Single substitutions in a minibinder against a halobacterial TrmB family regulator

The binder covers a largely helical surface on a TrmB family transcriptional regulator from Halobacteria. Aromatic and aliphatic side chains make up much of this surface, together with several methionines and a scattering of charged residues. Every structure and binding effect described here is a computed estimate, presumably reasonable, and none is measured.

Target sequence: MPDAVQKQLGDERECEGLLDCMFGMNELDRAVFRLLAESSEPLTVDHVAKFIGKERTTAYRSVKRLEEAGVAVQEQESCPKGGYHHVYRVSDPDEIANELQRMLNQWYAETGQLIQEFRDTYVKDRSSE

Starting binder sequence: SSEDEKILEELYKAMEERIEQFMEYLKKNNPGISEEDLEEIEKTFRSKIRKIAIKLWALIYLRKIS

The predicted pose of the binder on its target:
């Protein structure tokens, strides 16, 4: 199944590996993340688009996917002529790690609750035979 | 780098197998459960695995360039 997706895209547009296709974080998203991670300053979507050679809308969608995944953060930057614009940087590694730990703890608790519900159903069904 | 990607790929495959086993257990032990509920449960688990994997990849990359 992952191999079929990779072959469908062709060589130049292939995912660089199974990981890219199955995560929903494509090669573009990884390139954008690397750019943000290696940049000394937060970047605008226009800067990202120019660097990756894509349209602004494409760059914006990629940045938003990274933000929704919790690995990039939106900030506001004041303009000299007044107003604000949005810039993006990678999330703090400690924040990413803390959020990851919280997600794993929550998943453990949710899975445990599901297992208990199945046990209750199984015991109830056998008792009412 | 390549070894790191292989590790994440193996982790993803193991998690995928666990989800499939869990969904099969659900169906077997709850024959009245609707396909819609099953799909929603599976979708939720898969979404969480994807977000976990993305965060793991990001941390590995950030450690590498630090």

The binder has 66 residues and two helices, with helix 2 supplying most of the interface. Each design makes one substitution in the working design, the best binder so far, and that substitution is carried forward only if predicted binding improves.

The Ile54 to Thr variant is predicted to keep about the affinity of the starting binder. On helix 2, Ile54 rests against target Met25 and Ala69. Threonine retains Met25, gives up Ala69 and forms a hydrogen bond to the backbone of target Phe23. The polar contact may offset the lost nonpolar one, and Ile54 stays.

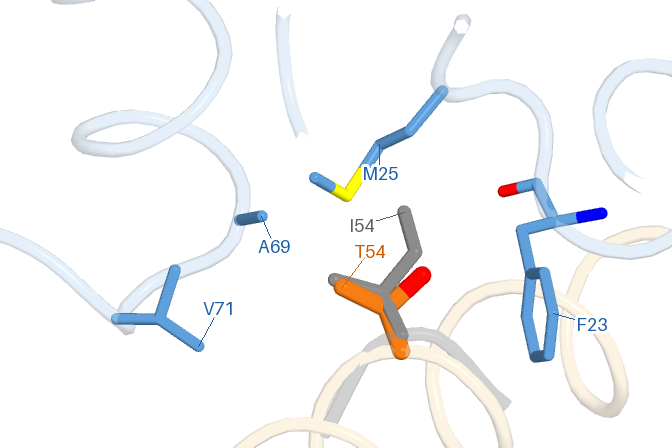
Binder Ile54 (gray) to Thr (orange), with target Phe23, Met25, Ala69 and Val71 in blue. Only one of the repeated predictions is pictured each time, with dashes for its possible hydrogen bonds; the text counts only contacts that most of the models share.

For Lys48 to Asp, the model indicates improved binding. This helix 2 position exchanges a salt bridge with target Glu110 for contact with target Met103, while binder Tyr12 gains a hydrogen bond to the backbone of target Met22. The lysine's salt bridge may be worth little, as is common for charge pairs exposed to water. Asp48 enters the working design.

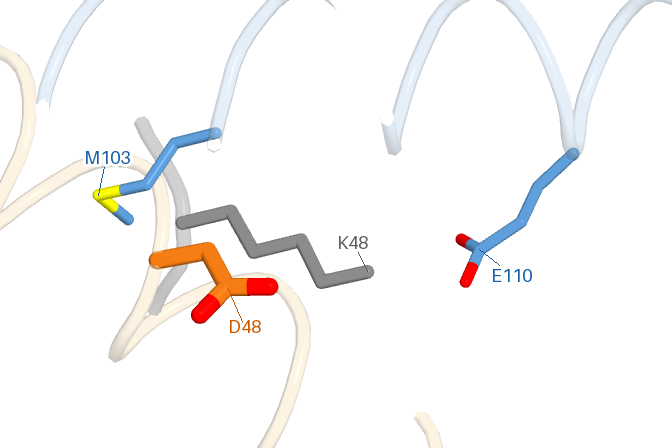
Binder Lys48 to Asp, with target Met103 and Glu110.

Were the binder to take on Ala58 to Met, the expected result would be a large loss of binding. Ala58, on helix 2, sets its methyl group against target Phe33 and Val71. With methionine, the binder cannot be placed reliably on the target. The likely reason is that the two proteins meet too closely here to admit a long side chain. Ala58 is retained.

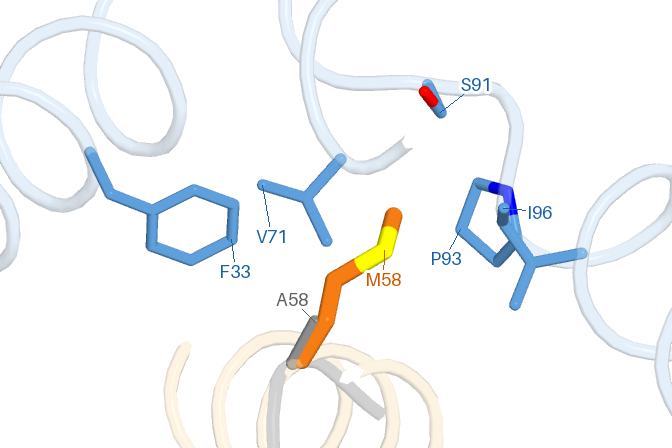
Binder Ala58 to Met, with target Phe33, Val71, Pro93 and Ile96.

The Lys55 to Leu variant is predicted to lose affinity. From helix 2, Lys55 lies along target Ile96, Glu99, Leu100 and Met103, forming a salt bridge with Glu99 and a hydrogen bond to the backbone of target Ala69. Leucine preserves much of the packing but loses Met103 and the polar bonds. New salt bridges from binder Glu5 to target Arg30 and Arg34 apparently fail to compensate, and Lys55 stays.

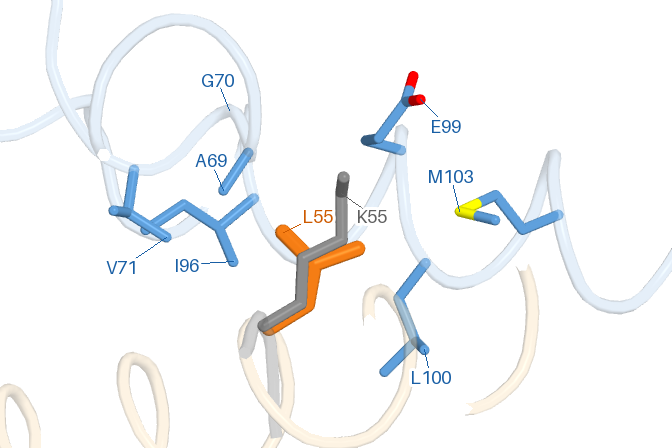
Binder Lys55 to Leu, with target Ala69, Ile96, Glu99, Leu100 and Met103.

For Leu62 to Val, modelled binding is impaired. Near the end of helix 2, Leu62 spans target Phe33, Val90 and Pro93, whereas the shorter valine reaches only Phe33. Hydrophobic character alone seems insufficient without the length to cross this patch, and valine is also less suited to a helix. The working design keeps Leu62.

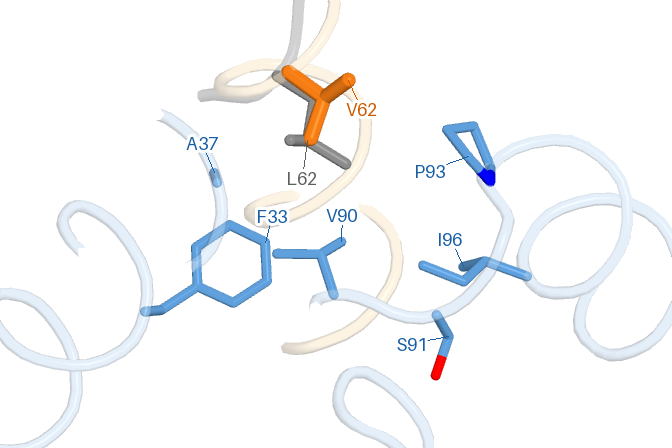
Binder Leu62 to Val, with target Phe33, Val90 and Pro93.

Changing Arg50 to Lys would, by prediction, improve binding. Arg50 on helix 2 leans against target Phe23, which lysine only grazes. Elsewhere, binder Lys51 gains a salt bridge with target Glu68, and binder Glu5 meets target Met22 as binder Tyr12 lets go of it. The contacts at position 50 do not explain the gain, which may arise from these surrounding shifts. Lys50 joins Asp48 in the working design.

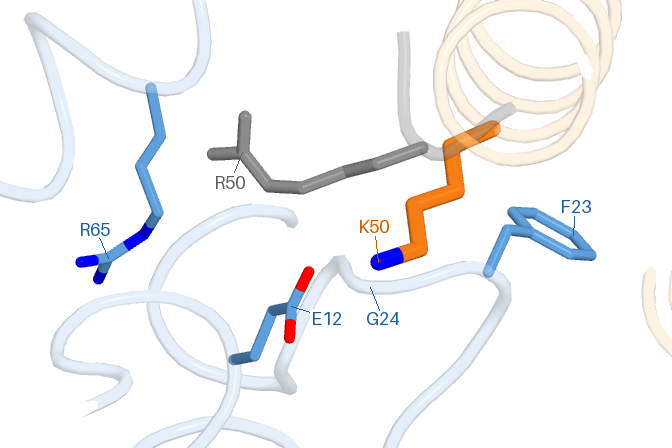
Binder Arg50 to Lys, with target Glu12, Phe23, Gly24 and Arg65.

With Lys50 in place, the Lys55 to Leu variant is predicted to lose a great deal of affinity. Leucine again forfeits the salt bridge to target Glu99, the hydrogen bond to target Ala69 and contact with target Met103. Binder Lys51 also loses its salt bridge to target Glu68, and binder Phe22 leaves target Leu114, which may account for the heavier penalty. Lys55 is kept.

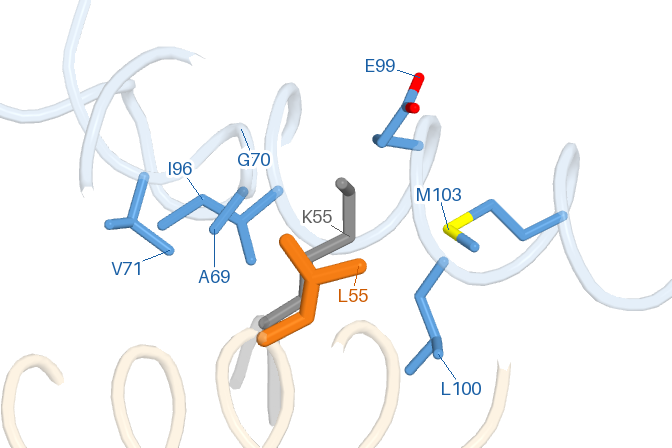
Binder Lys55 to Leu, shown among target Ala69, Ile96, Glu99, Leu100 and Met103.

For Phe45 to Arg, the model reports stronger binding. Phe45 on helix 2 contacts target Trp107, while arginine instead lies against target Glu110 and forms a salt bridge with it. On binder helix 1, Met15 and Arg18 now meet target Trp107, and Tyr25 gains target Leu114. The design plausibly benefits from adding a charge pair while keeping the tryptophan covered. Arg45 is carried forward with Asp48 and Lys50.

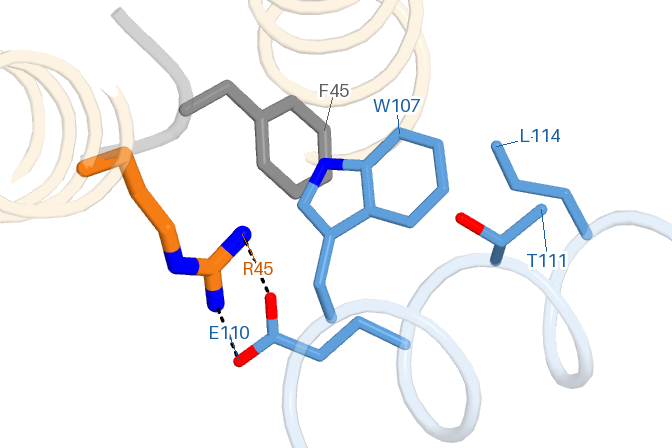
Binder Phe45 to Arg, with target Trp107, Glu110, Thr111 and Leu114.

Were Asn30 changed to Phe, the computed result would be much weaker binding. Asn30 sits in the loop between the binder's helices without lasting target contact, and phenylalanine merely brushes target Phe118. Binder Tyr25 loses its hydrogen bond and packing with target Glu117, and binder Arg45 replaces Arg18 against target Trp107. Asparagine may support a loop shape that positions helix 1, and it is retained.

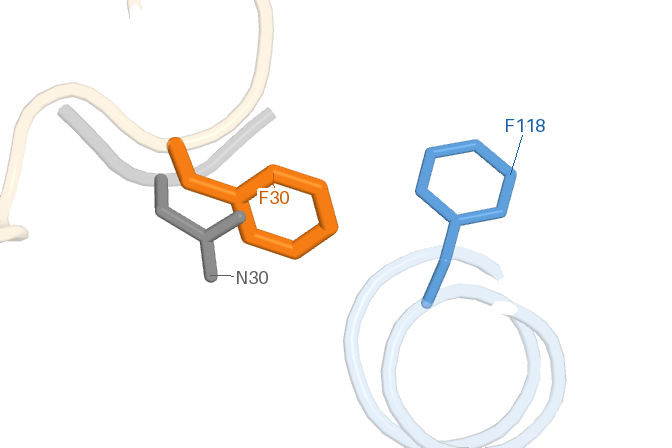
Binder Asn30 to Phe near target Phe118, with the old binder laid onto the new pose.

In the design carrying Arg45, Lys55 to Leu is predicted to lower affinity. Leucine picks up target Gly70 but again loses Met103 and cannot bond to Glu99 or Ala69. Binder Tyr25 also moves its hydrogen bond from target Glu117 to the backbone of target Phe118. A penalty in three backgrounds suggests that this site needs lysine's reach and charged tip, so Lys55 remains.

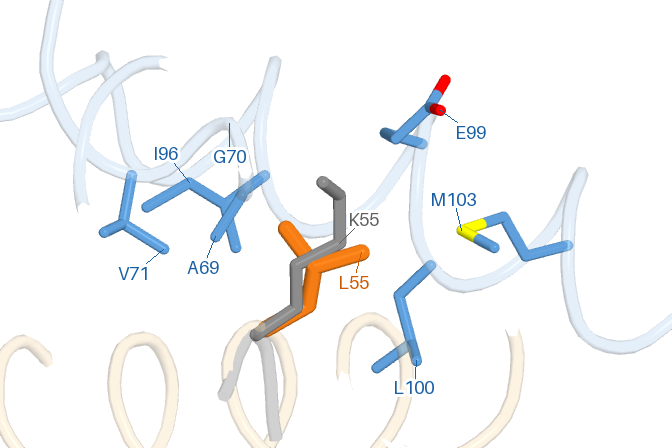
Binder Lys55 to Leu, with target Ala69, Gly70, Ile96, Glu99, Leu100 and Met103.

For Ile49 to Leu, the model gives weaker binding. Ile49 on helix 2 sits against target Trp107, but leucine makes no consistent contact with the target, and other contacts are unchanged. Since the two side chains are the same size, the position of the branch probably determines the fit against the indole ring. Ile49 stays.

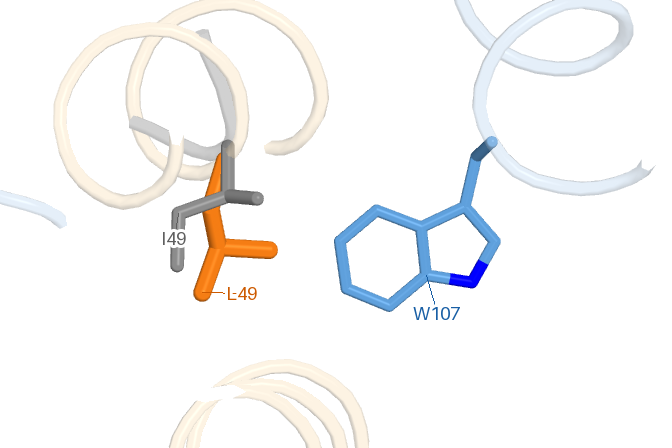
Binder Ile49 to Leu, with target Trp107.

Taking on Glu9 to Val would be expected to weaken binding. Glu9 on helix 1 touches target Phe23, whereas valine contacts target Leu18 and Met22. Binder Lys55 also loses its packing against target Glu99. The new nonpolar contacts seem not to repay these losses, and valine's lower helical preference may contribute. Glu9 is kept.

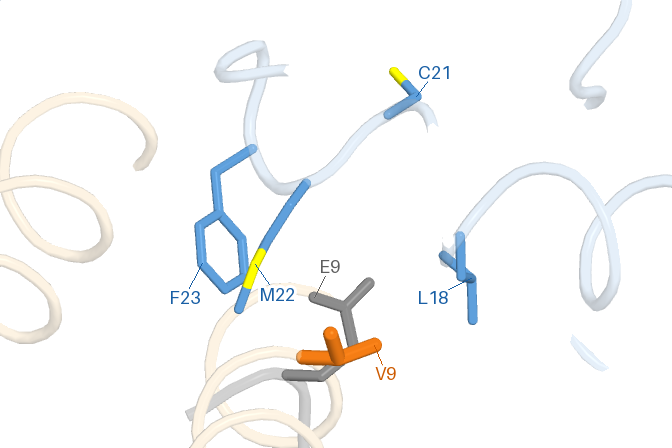
Binder Glu9 to Val, with target Leu18, Cys21, Met22 and Phe23.

The Arg46 to Trp variant is predicted to lose affinity sharply. Neither side chain at this helix 2 position holds a stable contact with the target, so direct contacts offer no explanation. The effect may be a shift in how the binder sits: among other changes, binder Met15 leaves target Trp107, binder Asp48 leaves target Met103, and binder Phe22 meets target Thr111. Arg46 remains.

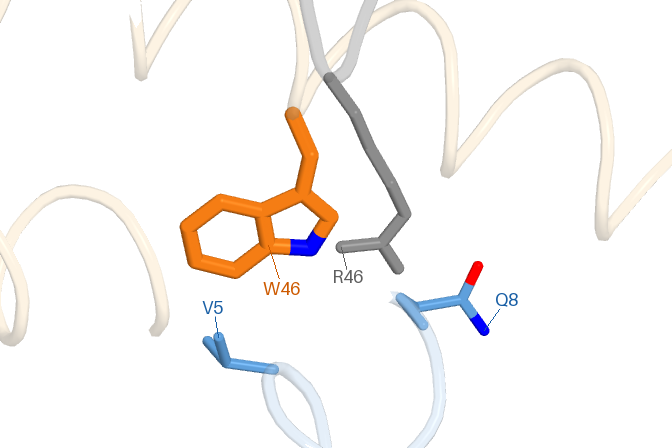
Binder Arg46 to Trp, with target Val5 and Gln8.

For Ala58 to Arg, modelled binding is severely impaired. Where alanine fits against target Phe33 and Val71, arginine introduces both bulk and charge, and no dependable bound arrangement emerges. Because uncharged methionine behaves similarly, size is the likelier shared cause. The working design keeps Ala58.

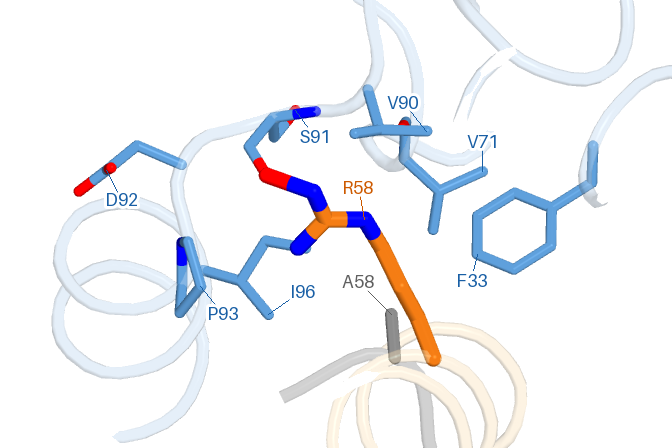
Binder Ala58 to Arg, with target Phe33, Val71, Val90, Pro93 and Ile96.

Were the binder to take on Ile54 to Gly, the predicted result would be a large loss of binding. In the working design, Ile54 fills the space against target Met25, Ala69 and Val71. Glycine only skims target Phe23, Met25 and Val71, and may also loosen the helix. Given that threonine is tolerated in the starting binder, the site appears to need some side-chain volume, though not a wholly nonpolar group. Ile54 is retained.

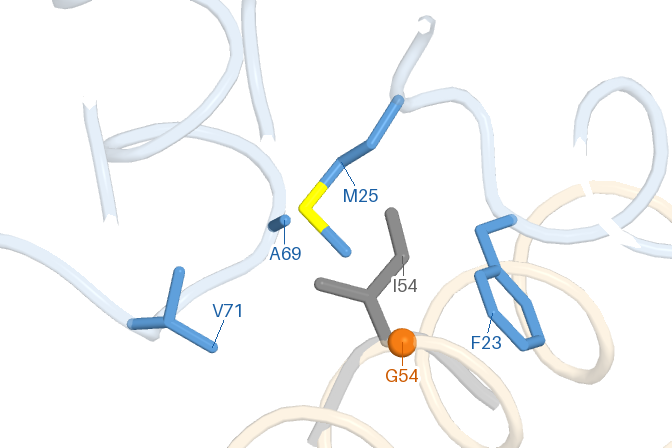
Binder Ile54 to Gly, with target Phe23, Met25, Ala69 and Val71.

The Met15 to Leu variant is expected to lose affinity. Both side chains reach target Trp107 from helix 1, so the local contacts do not distinguish them. Elsewhere, binder Glu5 parts from target Met22 and binder Lys51 from target Met103. Flexible methionine may adapt to the ring more easily than branched leucine, and Met15 stays.

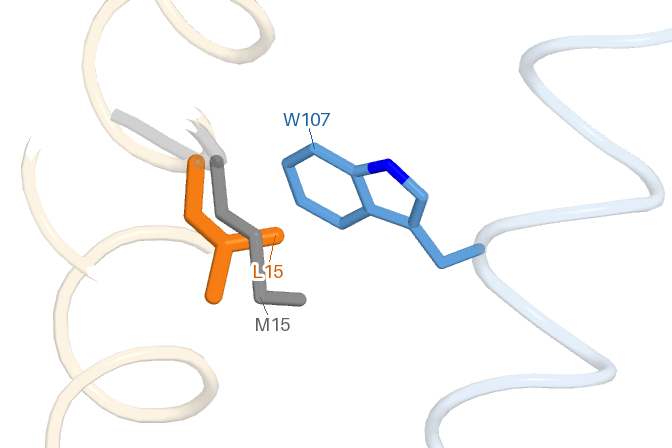
Binder Met15 to Leu, with target Trp107.

For Leu59 to Phe, the model indicates greatly impaired binding. Leu59 on helix 2 nestles among target Pro93, Ile96 and Ala97, and phenylalanine loses the contact with Ile96. Binder Leu62 also leaves target Val90, and binder Tyr25 loses its hydrogen bond to target Glu117. The rigid ring probably fits poorly and displaces the helix. Leu59 is kept.

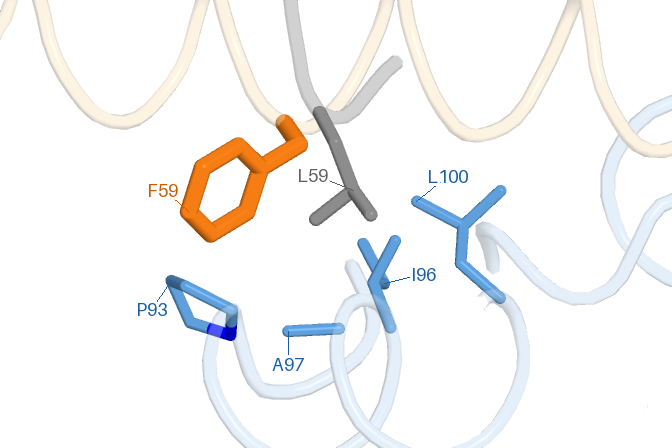
Binder Leu59 to Phe, with target Pro93, Ile96, Ala97 and Leu100.

The best design overall combines Phe45 to Arg, Lys48 to Asp and Arg50 to Lys. It is predicted to bind far better than the starting binder, and its interface is modelled with confidence.

Final binder sequence: SSEDEKILEELYKAMEERIEQFMEYLKKNNPGISEEDLEEIEKTRRSDIKKIAIKLWALIYLRKIS

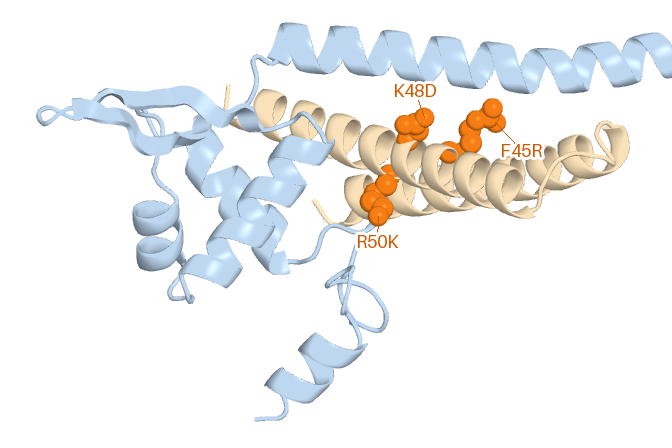
The whole final complex, with the target in pale blue, the binder in pale orange and the side chains that differ from the start as orange spheres.

Against this target, the predictions favor a closely fitted, mostly hydrophobic face on binder helix 2. It needs a small residue at 58 against target Phe33 and Val71, leucines at 59 and 62 around target Pro93, isoleucine at 49 against target Trp107, and a medium side chain such as isoleucine or threonine at 54. Binder Ile52, Ala53, Leu56, Trp57, Tyr61 and Ile65 extend this face, although no substitution tests them.

Around that core, the predictions favor lysine at binder position 55, linking target Glu99 and the Ala69 backbone, and arginine at 45, pairing with target Glu110. Aspartate at 48 and lysine at 50 are also preferred, for less certain reasons. On helix 1, the preferred design keeps Glu9 beside target Phe23, Met15 against target Trp107 and Tyr25 bonded to target Glu117.

The changes to avoid in the binder, on these predictions, are long side chains at 58, phenylalanine at 59, glycine at 54, leucine at 55 and valine at 9 or 62. Even conservative changes to leucine at 15 and 49 are disfavored, as are large aromatic residues at 30 and 46, positions that make little direct contact with the target.